The target is the flagellar protein FliJ from Thermotogaceae.

Target sequence: MFKFRLERVLQLRISEENQLKLELASVRARMRILQEEINSAQQMLYKMSQEVLQDPSRGLSGNEIHQWRSYVEATENYIRKKLQDLKNLKSEEDRLKEKYLEMRKDRKILENLKAKQFKRYAFEQDRLNRLYMDEIALRKYARR

Starting binder: DDDDDDDDDDDDDERRARRRDRDVLEALKALRKILDLQLQLELSPGDPEKRAEIKKQLEAAIAAFEKAMKRIQ

The predicted pose of the binder on its target:
Amino acid sequence: MFKFRLERVLQLRISEENQLKLELASVRARMRILQEEINSAQQMLYKMSQEVLQDPSRGLSGNEIHQWRSYVEATENYIRKKLQDLKNLKSEEDRLKEKYLEMRKDRKILENLKAKQFKRYAFEQDRLNRLYMDEIALRKYARR
Amino acid sequence: DDDDDDDDDDDDDERRARRRDRDVLEALKALRKILDLQLQLELSPGDPEKRAEIKKQLEAAIAAFEKAMKRIQ
């Protein structure tokens, strides 16, 4: 019997909040993939250091030194590019997070309103039930 | 509490990731400096004063590299 007049609006807000939550999860998953790519470059760094630093008796030729300099520089540029991409995704995450928190706030306002209206409805139903019970008791007394 | 779950963990993870990424870039920069100094050493076979200076700088660059690598752990 209780009917909340804004139920349709509340359900729309819940749906919008859930969609933003999914979009946030997608952006966060992409950010994790980029971070994993950056972390894997750490393994390349260990390999580079092993080749450059771990065999001092070998001695690198000038040509080998130039090749390693190019590879180190390329790795550095790769990581810088991935960090820029990550920064861009972080900006998108921040935008979506702000929209999500505002939508959650709006949804909670409607839920609080619904709860308040239900409490008033329940109180009035209880009051009407007490009046009905009093009426029955008066009829029994009056027959006597 | 309920609010700690999302924001605090994400911020800590992000700060750790940024520090690690900075240390990786510092290690790569130091490694590039090491290679530059090794090339300068190869180009200076008859200059003992220059070679001594290059070796001093090489020791500093290797120390900087090792310090950055330890922080990456």

Every structure and outcome here is a computed prediction, with no experiment to confirm it.

## Binder positions 25 and 32

Q: Do Leu25Glu and Arg32His predict a stronger binder, a weaker one or no change?

A: Much weaker, with no reliable placement on the target. In the starting design, still the running best, first-helix Leu25 rests against the target's Ile79, Arg80 and Leu83, while Arg32 forms a salt bridge with its Glu76. Putting a charge into that largely greasy patch may be costly, though the replacements are not tested separately.

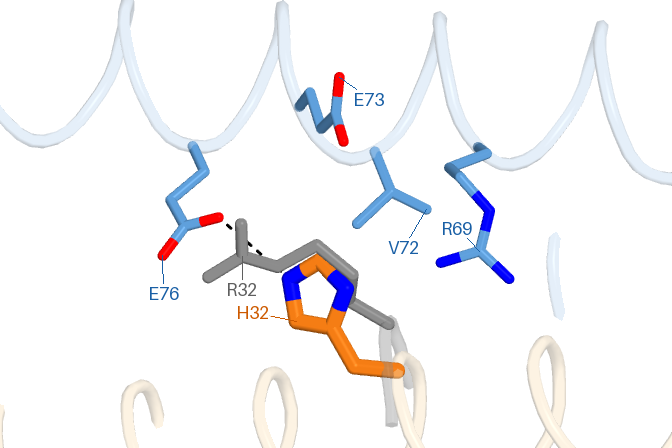
Arg32His near target Arg69 and Glu76, with the old side chain gray, the new one orange and target residues blue. Only one of the repeated predictions is pictured each time, with dashes for its possible hydrogen bonds; the discussion ignores those that don't recur across predictions.

## Binder positions 10 and 20

Q: How are Asp10Leu and Arg20Lys expected to compare with the running best?

A: They are likely comparable, and neither is kept. Position 10 has no lasting target contact either way. Lysine, long and positive like arginine, preserves the hydrogen bond to target Gln42.

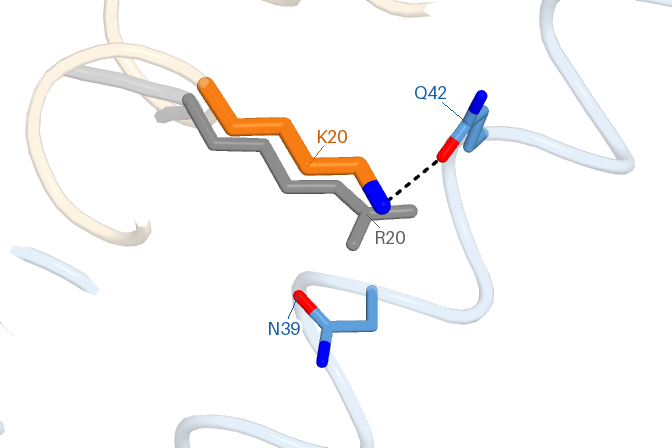
Arg20Lys beside target Asn39 and Gln42.

## Binder positions 39 and 72

Q: Does the variant with Leu39Glu and Ile72Met improve on the running best?

A: No, predicted binding declines. Leu39 lies against target Ile65 and His66; glutamate keeps the first, loses the second and forms a salt bridge with target Arg69. On the second helix, Met72 touches target Gln42 just as isoleucine does. A new salt bridge does not guarantee a gain.

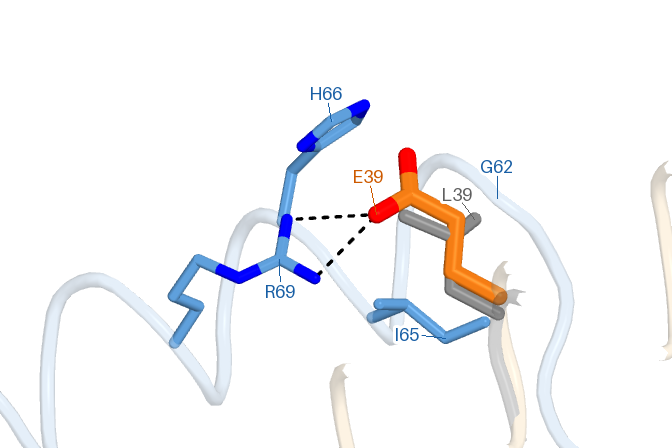
Leu39Glu with target Ile65, His66 and Arg69.

## Binder positions 20 and 21

Q: Should I worry about the effect of Arg20Lys and Asp21Asn?

A: No, predicted binding hardly moves, and the running best stays. Lys20 again hydrogen-bonds to target Gln42. Asn21 keeps aspartate's hydrogen bond to target Gln35 and its contact with Leu83, suggesting that the negative charge is optional.

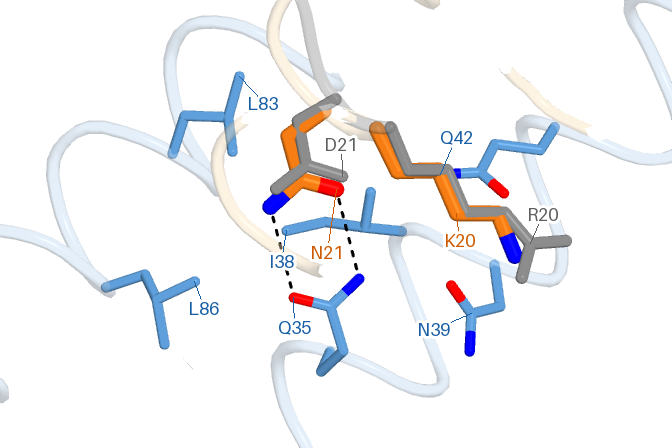
Asp21Asn and Arg20Lys with target Gln35, Gln42 and Leu83.

## Binder positions 20 and 31

Q: Where do Arg20Asn and Leu31Val belong: stronger, weaker or unchanged?

A: Far weaker in the prediction, which finds no convincing binding position. Leu31 sits among the target's hydrophobic Met48, Val52 and Val72, and valine may be too short to fill that space. Asparagine could likewise fall short of target Gln42, so either may be responsible.

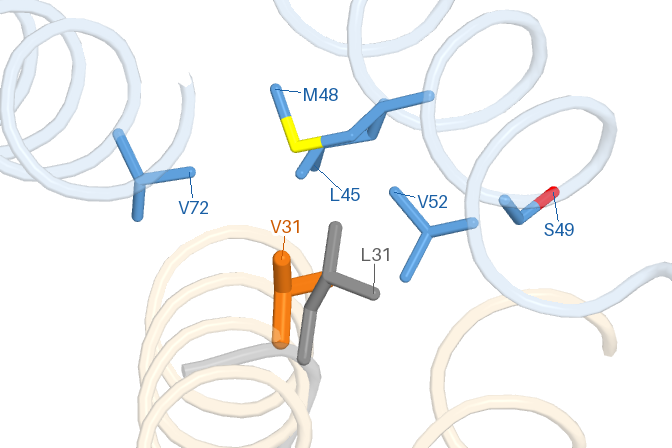
Leu31Val among target Met48, Val52 and Val72.

## Binder positions 20 and 69

Q: What is the expected outcome of Arg20His with Met69His?

A: Binding is likely much impaired, and the binder shifts on the target. His20 gives up the hydrogen bond to target Gln42 and only grazes Gln35 and Asn39. Second-helix Met69 contacts target Leu45 and Tyr46, but the stiffer, more polar histidine retains only Tyr46. Binder Ala27 also loses target Leu45.

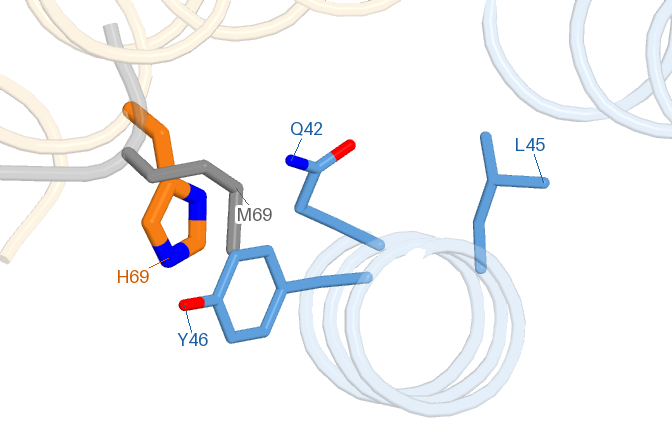
Met69His with target Gln42, Leu45 and Tyr46.

## Binder positions 14 and 17

Q: Compared with the running best, do Glu14Arg and Ala17Asn improve binding?

A: Yes, predicted binding improves, and this variant becomes the running best. On the first helix, Glu14 pairs with target Lys90 but sits near the like-charged Glu93. Arginine reverses this, bridging to Glu93 while lying near the target's positive Arg28 and Lys90. Asn17 settles against target Gln35, which alanine only brushes, and binder Val24 gains contacts with target Gln42 and Leu45. Either replacement could supply the benefit.

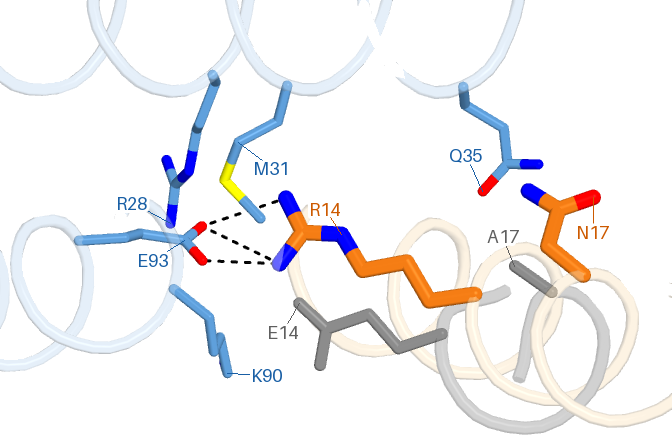
Glu14Arg and Ala17Asn with target Arg28, Gln35, Lys90 and Glu93.

## Binder positions 14 and 39

Q: Are Arg14Val and Leu39Ser cause for concern?

A: Yes, binding is predicted to worsen. Val14 loses the salt bridge to target Glu93 and finds no lasting partner. Little Ser39 only skims target Ile65, whereas leucine covers Ile65 and His66. Binder Asp7 also loses its salt bridge to target Arg28, so several losses may add up.

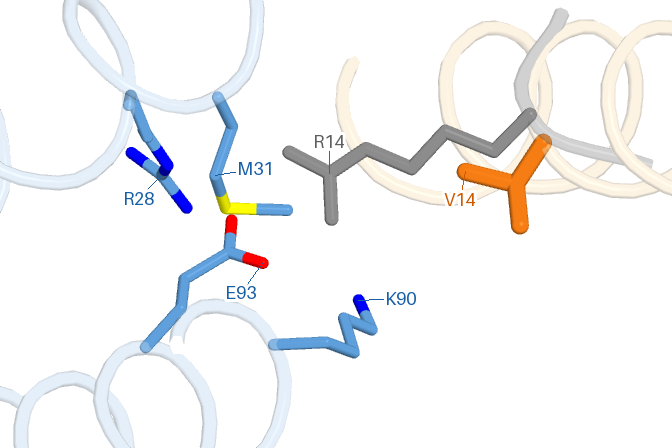
Arg14Val near target Arg28, Lys90 and Glu93.

## Binder positions 3 and 65

Q: Would you class Asp3Phe with Phe65Ala as stronger, weaker or unchanged?

A: Essentially unchanged in the prediction, so neither is kept. Near the binder's N-terminus, Asp3 hardly reaches target Arg104, while phenylalanine lies against target Lys21, Leu24 and Tyr100. On the second helix, Ala65 gives up most of phenylalanine's contact with target Ser49 and Leu53. A gain and a loss may cancel, or both may be small.

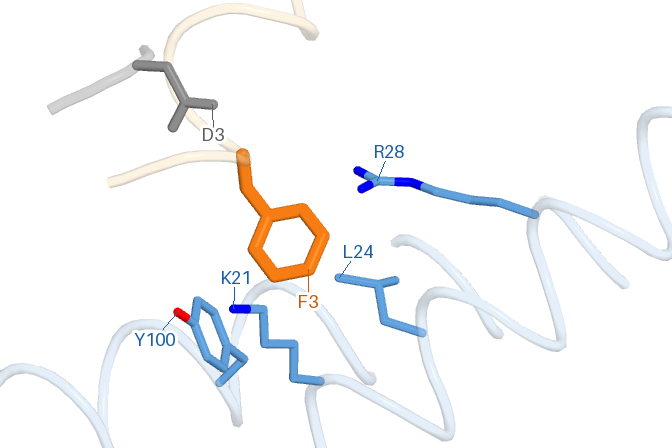
Asp3Phe near target Lys21, Leu24 and Tyr100, with the old binder laid onto the new pose.

## Binder positions 17 and 36

Q: How should Asn17Gln and Asp36Tyr fare against the running best?

A: Binding is likely impaired. Gln17 stays against target Gln35 and adds a hydrogen bond to Asn39. Uncharged Tyr36, however, cannot replace aspartate's salt bridge to target Arg69 and scarcely meets that residue. The lost charge pair seems the likelier cause.

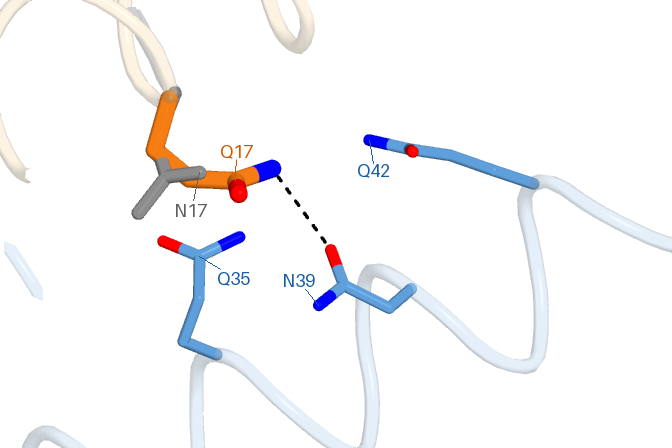
Asn17Gln with target Gln35, Asn39 and Gln42.

## Binder positions 24 and 31

Q: Is binding any better with Val24Gln and Leu31Tyr?

A: No, predicted binding falls sharply, and no dependable complex emerges. Val24 rests on target Gln42 and Leu45, where glutamine brings extra length and polarity. Tyrosine may overcrowd Leu31's place between target Met48, Val52 and Val72.

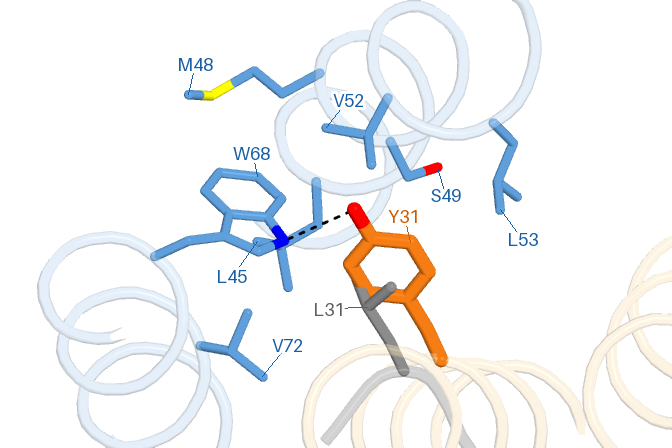
Leu31Tyr among target Met48, Val52, Trp68 and Val72.

## Binder positions 25 and 73

Q: Is there reason to be wary of Leu25Ala and Gln73Met?

A: Yes, predicted binding is far worse, with no trustworthy placement. Gln73, the binder's last residue, only brushes target Tyr46. Suspicion therefore falls on position 25, where alanine's methyl group can hardly match leucine's coverage of target Ile79 and Arg80.

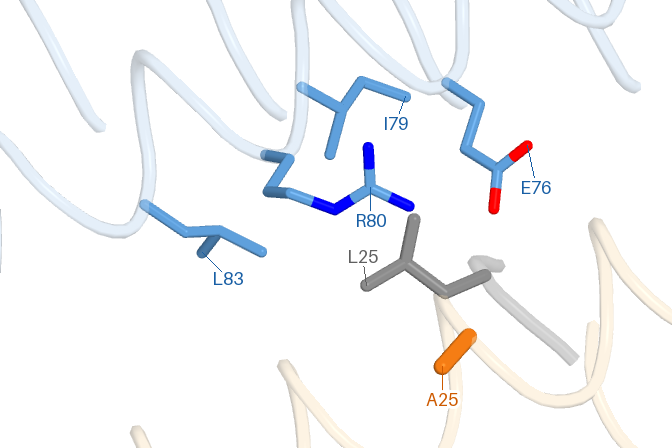
Leu25Ala facing target Ile79, Arg80 and Leu83.

## Binder positions 20 and 32

Q: Stronger, weaker or no change: what do Arg20Thr and Arg32Val predict?

A: A much weaker binder, without a credible docked position. Threonine may be too short to maintain Arg20's hydrogen bond to target Gln42, and valine cannot form Arg32's salt bridge to target Glu76. Both new side chains also branch close to the backbone, which tends to suit helices poorly.

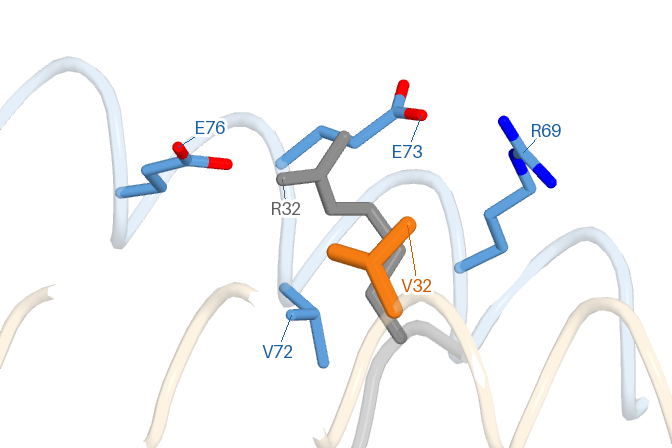
Arg32Val near target Arg69, Val72 and Glu76.

## Binder positions 31 and 35

Q: What should we expect from Leu31Asn and Leu35Ile?

A: Binding is likely severely impaired, and the binder's placement is uncertain. Asparagine brings a polar amide to Leu31's hydrophobic site. One turn along, Leu35 fits against target Val52, Ile65, Trp68 and Arg69. Isoleucine is similarly greasy but differently shaped, and its own effect is unknown.

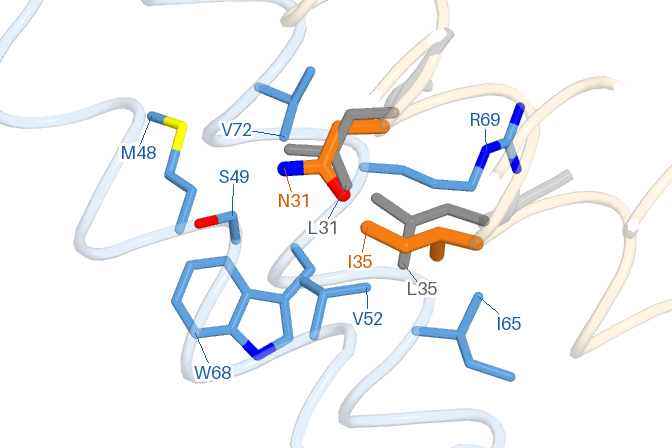
Leu35Ile and Leu31Asn near target Met48, Val52, Ile65 and Trp68, with the variant laid onto the earlier design's pose.

## Binder positions 2 and 31

Q: Do Asp2Glu and Leu31Asn bring an improvement over the running best?

A: No, predicted binding drops steeply, again with no reliable placement. Asp2 only grazes target Arg104 and Arg107, and glutamate preserves its charge. So mild a companion points to Asn31, whose amide would find few hydrogen-bond partners among target Met48, Val52 and Val72.

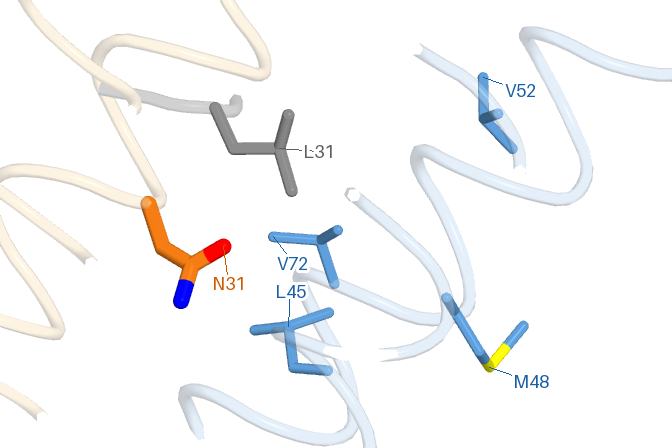
Leu31Asn among target Leu45, Met48, Val52 and Val72.

## Binder positions 32 and 65

Q: Should Arg32Ala and Phe65His worry me?

A: No, they are predicted to enhance binding, giving a new running best. Ala32 drops the salt bridge to target Glu76 and nestles against target Arg69, which binder Asp36 now also packs against. His65 trades phenylalanine's packing on target Ser49 and Leu53 for a hydrogen bond to Ser49. Binder Glu42 gains a hydrogen bond to the backbone of target Gly62.

The credit cannot be divided, but the Glu76 bridge appears dispensable. Its loss alone is thus a poor explanation for the earlier His32 and Val32 variants.

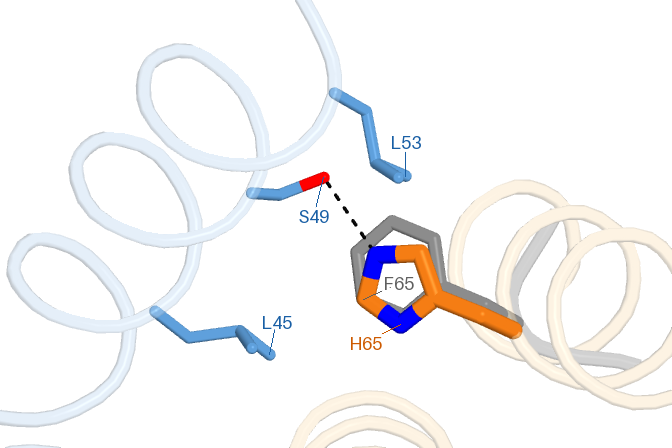
Phe65His with target Leu45, Ser49 and Leu53.

## Binder positions 28 and 65

Q: Which bin suits Leu28Lys with His65Tyr: stronger, weaker or unchanged?

A: Far weaker by prediction, with no convincing complex. Leu28 sits mid-interface against target Leu45, Thr75 and Glu76, where lysine's charge might be partly buried. Tyrosine may miss histidine's hydrogen bond to target Ser49, but position 65 has accommodated phenylalanine and alanine, making Lys28 the stronger suspect.

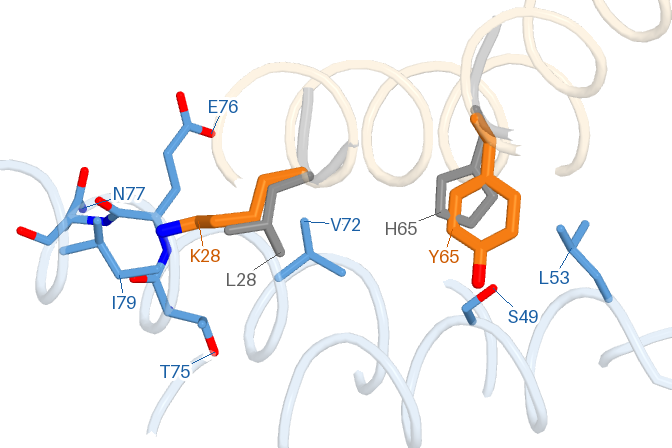
Leu28Lys and His65Tyr near target Ser49, Leu53, Thr75 and Glu76, with the variant laid onto the earlier design's pose.

## Binder positions 31 and 42

Q: What is the outlook for Leu31Ala and Glu42Asn?

A: Binding is likely greatly impaired, and no placement is dependable. Leu31 now touches target Ser49 as well as Met48, Val52 and Val72, and alanine would probably leave a cavity. The shorter Asn42 may also miss glutamate's hydrogen bond to the target's Gly62 backbone.

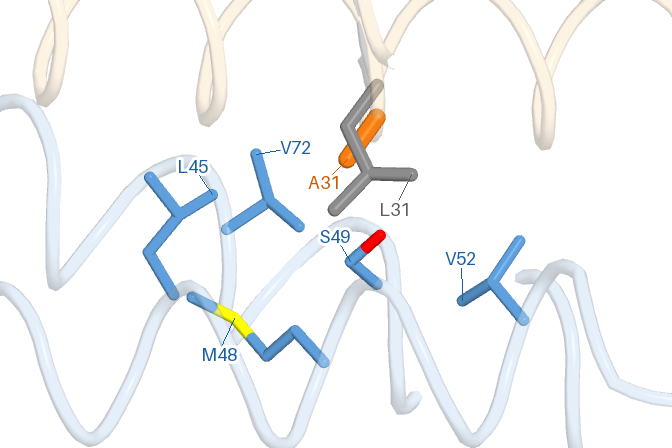
Leu31Ala near target Met48, Ser49, Val52 and Val72, with the variant laid onto the earlier design's pose.

## Binder positions 3 and 17

Q: Does combining Asp3Val and Asn17Gln improve binding?

A: No, predicted binding is on a par, so neither is kept. Val3 lies against target Lys97 and Tyr100, where aspartate makes only glancing contact with the target. Gln17 adds a hydrogen bond to its packing on target Gln35. The contacts do not explain the lack of gain, but glutamine's apparent harmlessness supports suspecting Asp36Tyr earlier.

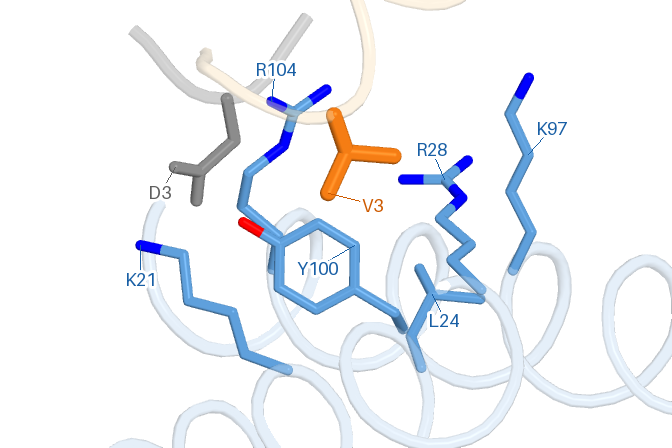
Asp3Val near target Lys21, Lys97, Tyr100 and Arg104.

## What FliJ wants from a binder

The best design overall carries Glu14Arg, Ala17Asn, Arg32Ala and Phe65His. It is predicted to bind better than the start, through a confidently modelled interface.

Final binder: DDDDDDDDDDDDDRRRNRRRDRDVLEALKALAKILDLQLQLELSPGDPEKRAEIKKQLEAAIAAHEKAMKRIQ

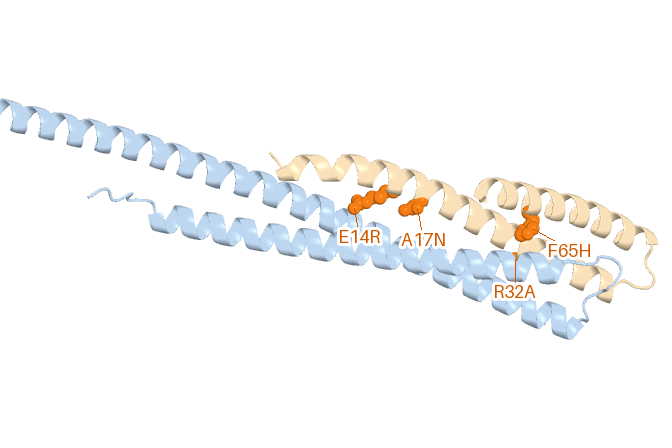
The final complex, with the target pale blue, the binder pale orange and side chains that differ from the start as orange spheres.

The predictions favor a hydrophobic stripe along the binder's first helix: Val24, Leu25, Leu28, Leu31 and Leu35, facing a target surface that includes Leu45, Met48, Val52, Val72 and Ile79. The evidence is strongest for Leu31, where variants with smaller, larger or polar residues all fare far worse, though always alongside another replacement. Binder Met69 adds to the coverage of target Leu45, and variants with polar residues in place of binder Leu39 also lose ground.

Around that stripe, the predictions favor well-placed polar groups: arginine or lysine at binder position 20, aspartate or asparagine at 21, and Asp36 opposite target Arg69. They also favor two pairs: Arg14 with Asn17, facing target Glu93 and Gln35, and a small Ala32 with His65, facing target Arg69 and Ser49.

On this evidence, avoid charging, shrinking or crowding the hydrophobic stripe, and be wary of shortening position 20. Hydrophobic replacements near the binder's N-terminus bring no clear predicted gain, even when they add contacts.